Target, a glutathione transferase from Rosaceae: MAQVTLLGFWPSSFVYKVIWALKLKGLDYEYVEEDVLYNKSGRLLKYNPVHKKNPLLPKDPHERALALFWTKFGEDKIPALCGFFITEGEQQVKATKEEHEQLRILEEQGLGDKKFFGGDEIGMADLAFRSLAWWLPVMSEIAGVKVIEAESFPRLHAWTQRFKEFPTIKETLPDRSALLTYFKD

Starting design, a 92-residue minibinder: GPKVVIAFQMPMPPRGHGEEPPPPVEVEIDLEEMSKEEAIEAFEGAIERLEDMIEQLEKMNKKRPSNMLKQQIRAAKMIKREAKKHLKKVKQ

The site comprised a target strand (Val4 to Leu7), the following loop and helix bearing Phe9 and Phe14, and patches around Glu34, Phe85 and Tyr182. The binder paired its first strand with that target strand and reached the patches with a long loop and its second helix. All structures and binding outcomes here were computed, not measured. Each mutant was made from the working design, the best so far, and its changes were kept only where stated.

## Mutant 1

Carrying Met68→Arg and Gln71→Asn, the binder was predicted to bind more weakly than the starting design. On its second helix, Arg68 kept methionine's packing partners but moved its hydrogen bond from target Asp185 to Phe183, while Asn71 left target Tyr182 for Val36. Poorer coverage of this aromatic patch may have been responsible.

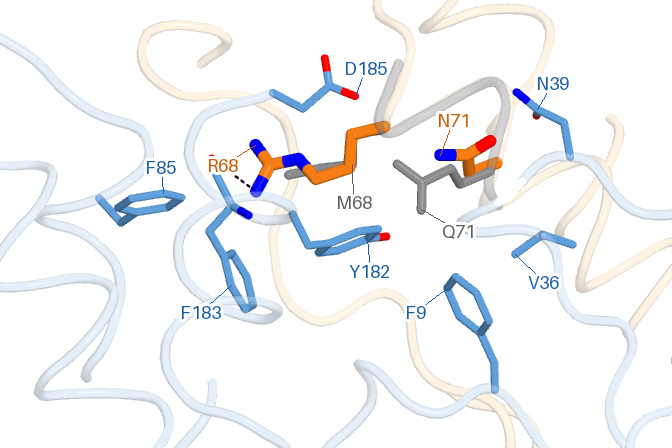
Met68→Arg and Gln71→Asn, with old side chains gray, new ones orange, and target residues including Val36, Tyr182 and Phe183 blue. Each close-up shows one of several predicted models, with close polar atoms joined by dashes; the text follows the consensus of the predictions, so the two can differ.

## Mutant 2

In silico, Val5→Ile left affinity about unchanged. The larger strand residue kept its backbone bonds and reached beyond target Leu6 to Val4 and Val18, while binder Met68 lost its bond to target Asp185.

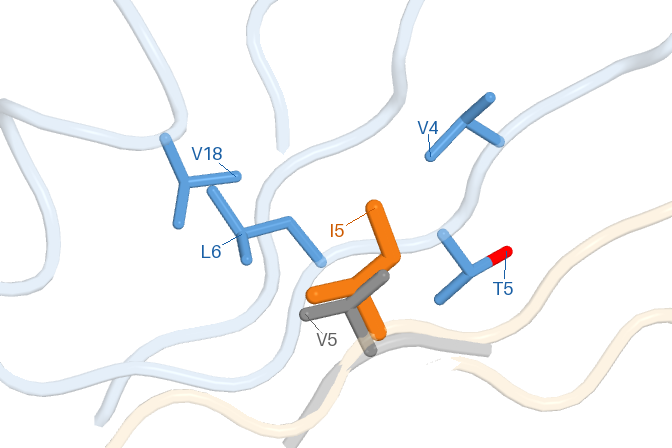
Val5→Ile beside target Val4, Leu6 and Val18.

## Mutant 3

When Ala7→Ser, Arg15→Gly and His86→Leu were applied, predicted binding fell sharply. Ser7 kept alanine's strand contacts, and helix position 86 remained peripheral. In the loop, Gly15 lost arginine's hydrogen bond to the target Phe85 backbone and its packing against Phe85 and Ala143, a plausible cause that was not tested alone.

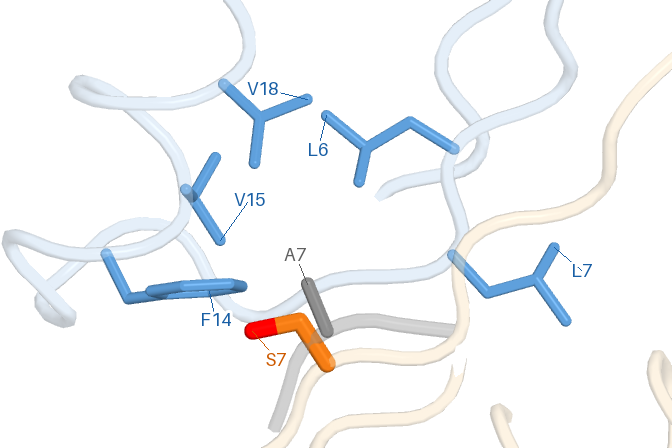
Ala7→Ser beside target Leu7, Phe14 and Val15.

## Mutant 4

With Pro2→Tyr, Gln9→His and Arg74→Tyr, modelled binding came out weaker. The original residues had rested against target Gln3, Phe14 and Glu34, respectively, whereas all three new rings only grazed the surface. Packing around target Leu7 also thinned.

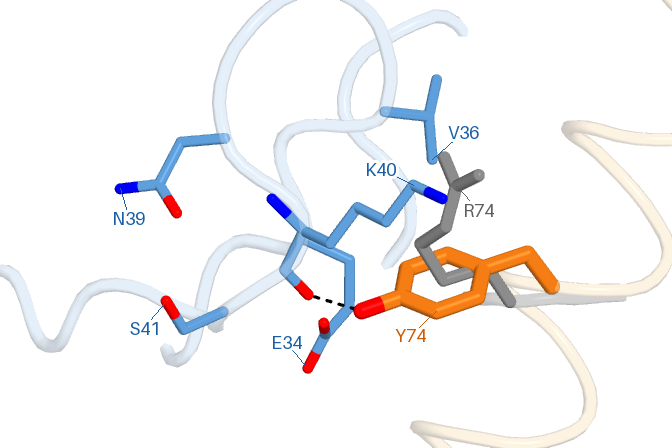
Arg74→Tyr beside target Glu34, Val36 and Lys40.

## Mutant 5

For the Ala83→Phe mutant, predicted affinity fell. The new ring on the second helix settled against target Leu7, which alanine had scarcely reached, but binder Ile6 and Ile79 lost that same leucine. The added bulk may have displaced existing packing.

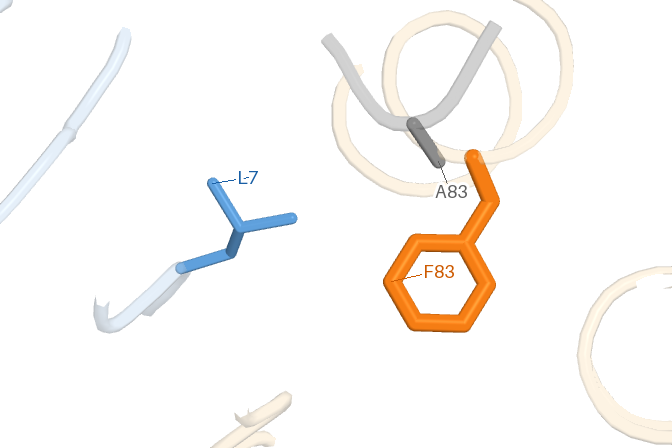
Ala83→Phe beside target Leu7.

## Mutant 6

Carrying Gly1→Ala, Val4→Gln and Ala7→Gly, the binder formed a much weaker predicted interaction. Ala1 made no lasting contact, Gln4 exchanged target Leu7 for Thr5, and Gly7 kept its backbone bond but lost target Phe14. The strand probably suffered from having less nonpolar surface to bury.

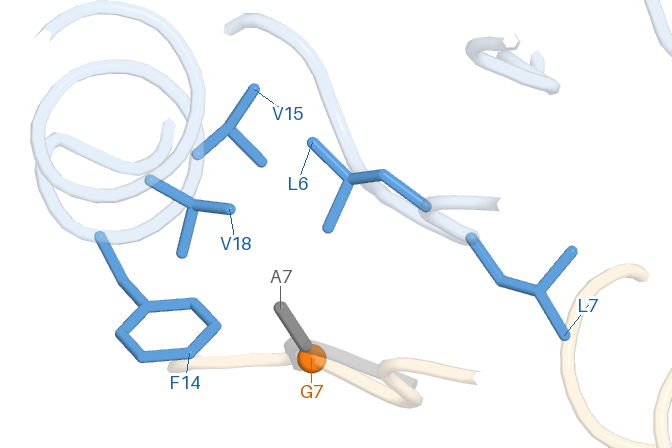
Ala7→Gly beside target Leu7, Phe14 and Val15.

## Mutant 7

In silico, Glu26→Ser made little difference to affinity. Both residues lay against target Phe14 from the binder's second strand, suggesting that this contact needed no charge.

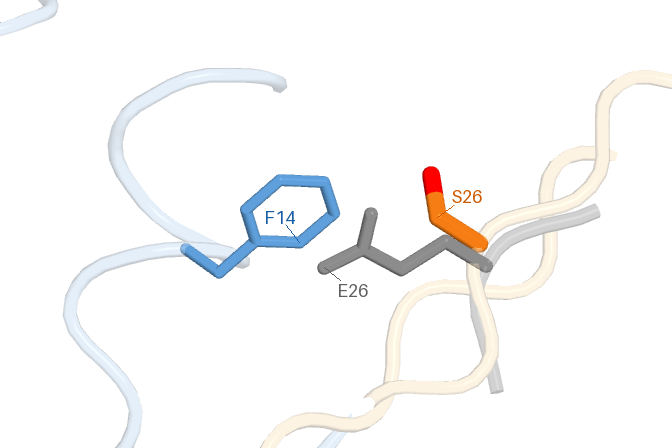
Glu26→Ser beside target Phe14.

## Mutant 8

When Met12→Ile and Met68→Leu were introduced, computed binding went down. Loop residue 12 traded target Ile86 for Phe183, while helix residue 68 lost target Phe183 and its backbone bond to Asp185. Flexible methionine may fit one or both places better than a branched side chain.

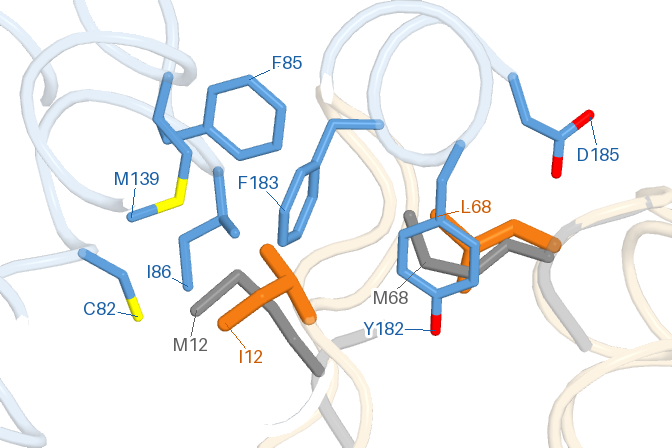
Met12→Ile and Met68→Leu among target Phe85, Ile86, Phe183 and Asp185.

## Mutant 9

With Gln9→Leu, predicted binding came out stronger, and this became the working design. At the end of the first strand, Leu9 stayed against target Phe14 and added a backbone hydrogen bond to Ser12, while binder Ala7 reached target Val15. An aliphatic side chain plausibly suited these aromatic surroundings better than an amide.

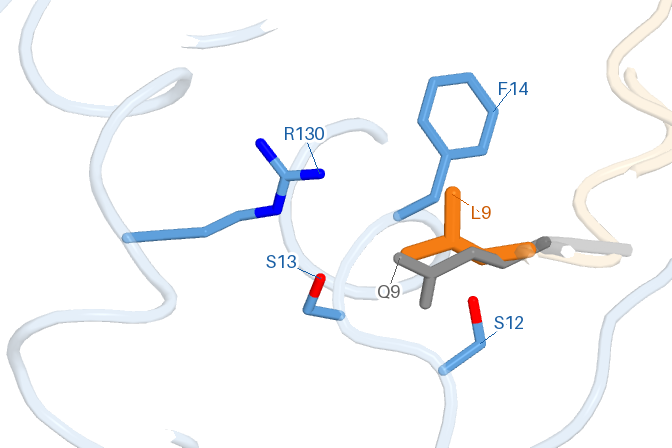
Gln9→Leu beside target Ser12 and Phe14.

## Mutant 10

For the Val5→Asn mutant, computed affinity dropped. Valine had by now been nestled among target Val4, Leu6 and Val18; asparagine lost that packing and the backbone bond to target Leu7. The binder's loop also loosened from target Phe85. A polar amide appeared ill suited to the hydrophobic cluster.

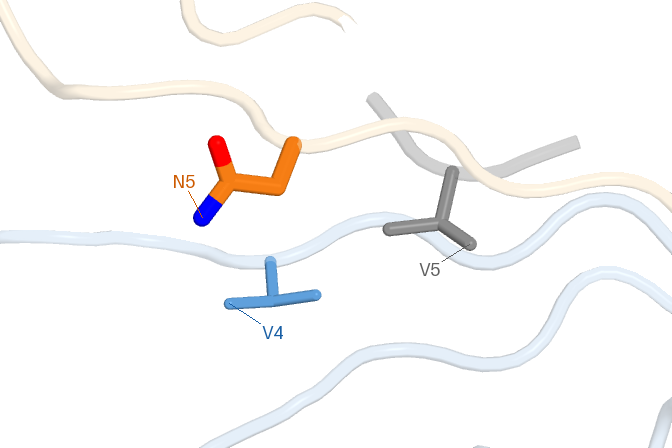
Val5→Asn near target Val4, with the old binder superimposed on the new pose.

## Mutant 11

Carrying Leu9→Ile, the binder roughly matched the working design in predicted strength. Ile9 leaned on target Ser12 without leucine's hydrogen bond or its contact with target Phe14, so aliphatic character may have mattered more than either interaction.

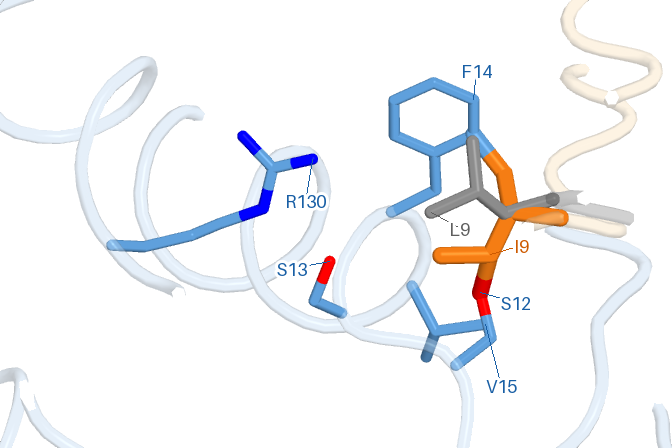
Leu9→Ile beside target Ser12 and Phe14.

## Mutant 12

In silico, Lys3→Trp with Leu9→Ser lowered affinity. Trp3 preserved lysine's contacts with target Gln3, Val4 and Thr5. Ser9 replaced packing against target Phe14 with added hydrogen bonds to Ser12 and the Phe14 backbone. These may not have repaid the lost nonpolar contact, although a cost from tryptophan could not be excluded.

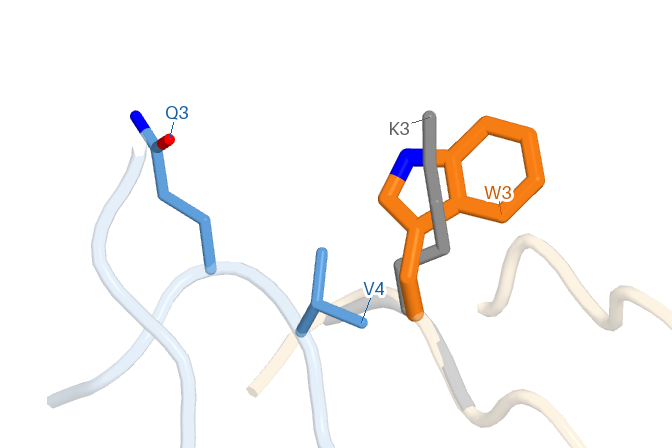
Lys3→Trp beside target Gln3 and Val4.

## Mutant 13

When Val5→Gly and Ala7→Gln were applied, modelled binding declined. Both strand positions kept their backbone bonds, and Gln7 retained alanine's partners. Gly5, however, gave up target Val4, Leu6 and Val18, making it the likelier cause.

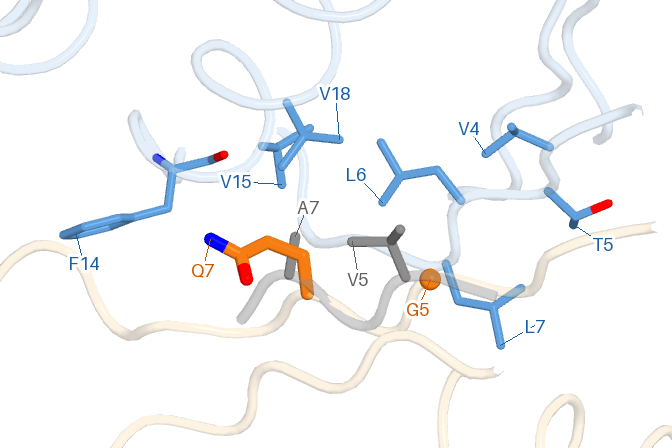
Val5→Gly and Ala7→Gln among target Val4, Leu6, Phe14 and Val18.

## Mutant 14

With Pro2→Asp, Leu9→Phe and Met68→Leu, predicted binding came out weaker. Asp2 only brushed target Gln3, and the binder's new ring left target Phe14 for target Phe9, Ser12 and Tyr182, perhaps crowding binder Gln72 off target Phe9. Leu68 lost target Asp185 altogether. These effects could not be separated.

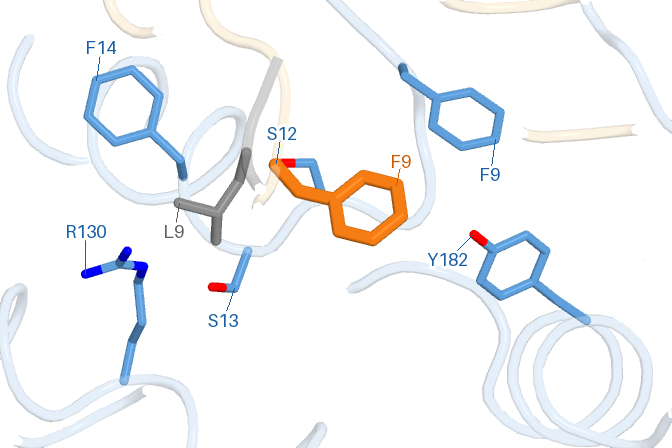
Leu9→Phe among target Phe9, Ser12, Phe14 and Tyr182.

## Mutant 15

For the mutant combining Pro2→Ser, Val5→Ala and Met78→Val, expected affinity fell. Ser2 gained hydrogen bonds to target Gln3, but Ala5 no longer reached target Val4 or Val18, and helix residue Val78 lost target Val32 and Glu33. Shortening the nonpolar side chains probably outweighed the gain.

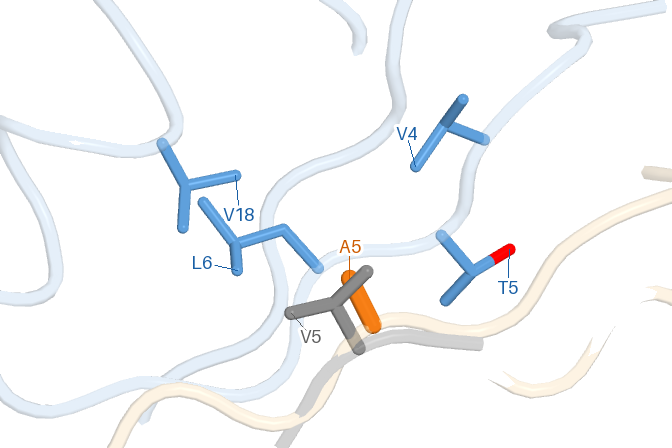
Val5→Ala beside target Val4, Leu6 and Val18.

## Mutant 16

Carrying Phe8→Ala, Asp52→Glu and Gln56→Arg, the binder formed a stronger predicted interaction, and all three changes were kept. Phe8 had rested on target Phe9; Ala8 instead met target Phe14 and paired with the Leu7 backbone. Binder Val4 now bonded to the backbones of target Gln3 and Thr5, while binder Lys3 and Val5 released target Thr5.

The strand pairing thus appeared to slip by one residue, perhaps because alanine fitted where the ring could not. Positions 52 and 56, on the first helix, had no persistent target contact before or after, although an indirect contribution remained possible.

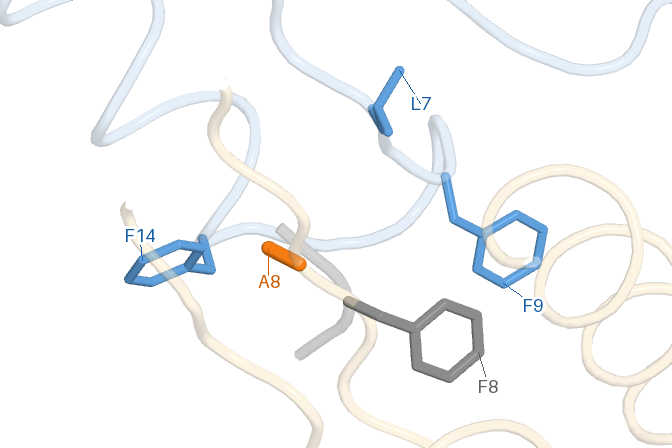
Phe8→Ala beside target Leu7, Phe9 and Phe14.

## Mutant 17

In silico, Lys3→Phe reduced affinity. The backbone bond to target Gln3 disappeared, and binder Pro2, Ile6 and Ala7 lost packing along the target strand. The end of the shifted pairing may have frayed, outweighing a new salt bridge from binder Glu26 to target Lys17.

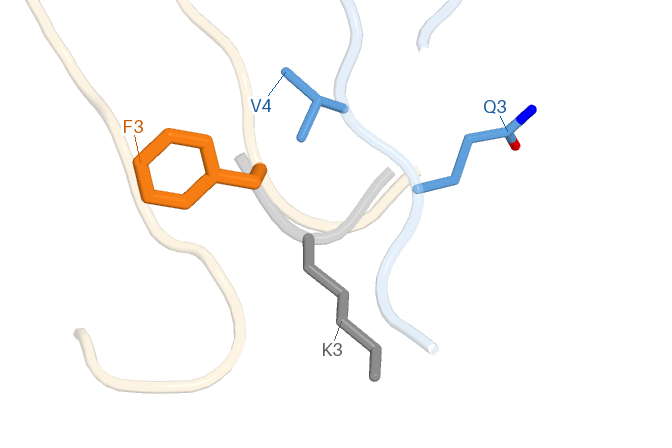
Lys3→Phe beside target Gln3 and Val4.

## Mutant 18

When Met10→Asn and Val25→Ile were applied, predicted binding went up, and both were kept. Met10, just past the first strand, had made no stable contact; Asn10 hydrogen-bonded to target Ser12 and lay against Ser12 and Phe14. Ile25, on the second strand, only skimmed target Phe14, but binder Pro24 now met that ring and Glu26 formed a salt bridge with target Lys17. The contacts pointed to asparagine, though neither change was isolated.

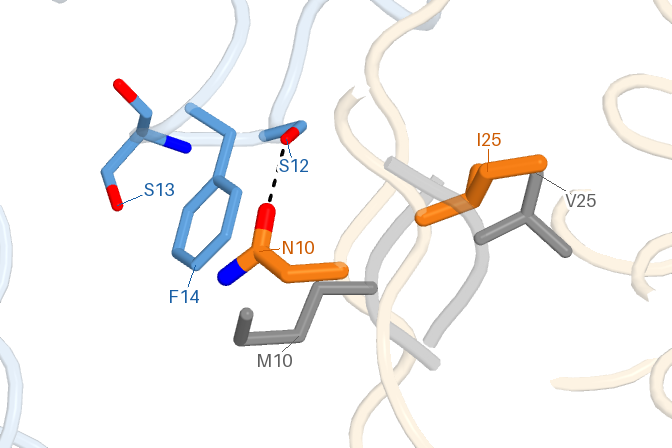
Met10→Asn and Val25→Ile beside target Ser12, Ser13 and Phe14.

## Final design

Mutant 18 was the best overall, with far stronger predicted binding than the start and a confidently modelled interface. It carried Phe8→Ala, Gln9→Leu, Met10→Asn, Val25→Ile, Asp52→Glu and Gln56→Arg.

Final sequence: GPKVVIAALNPMPPRGHGEEPPPPIEVEIDLEEMSKEEAIEAFEGAIERLEEMIERLEKMNKKRPSNMLKQQIRAAKMIKREAKKHLKKVKQ

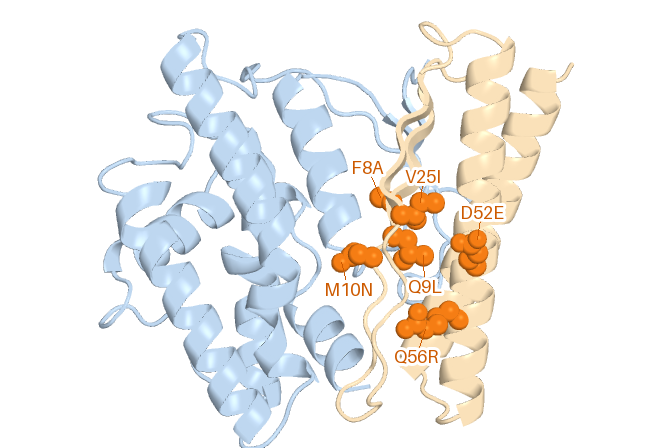
The final complex, with the target pale blue, the binder pale orange and side chains differing from the start as orange spheres.

The predictions favored a binder strand paired with the target backbone from Gln3 to Leu7, with a branched aliphatic side chain facing target Val4, Leu6 and Val18, and an alanine beside target Phe14 and Val15. Binder Val5 and Ala7 filled these roles before the shift, and Ile6 and Ala8 afterwards. The favored strand continued with aliphatic Leu9, finally against target Phe9, and polar Asn10 at target Ser12.

Elsewhere, the predictions favored retaining binder Met12 and Arg15 at target Phe85, binder Met68 and Gln71 at target Tyr182, and binder Met78 along target Val32 to Glu34, although these were varied only in combinations. They disfavored polar or undersized residues in the cluster around target Leu6, extra bulk beside target Leu7, and aromatic residues near the binder's amino terminus.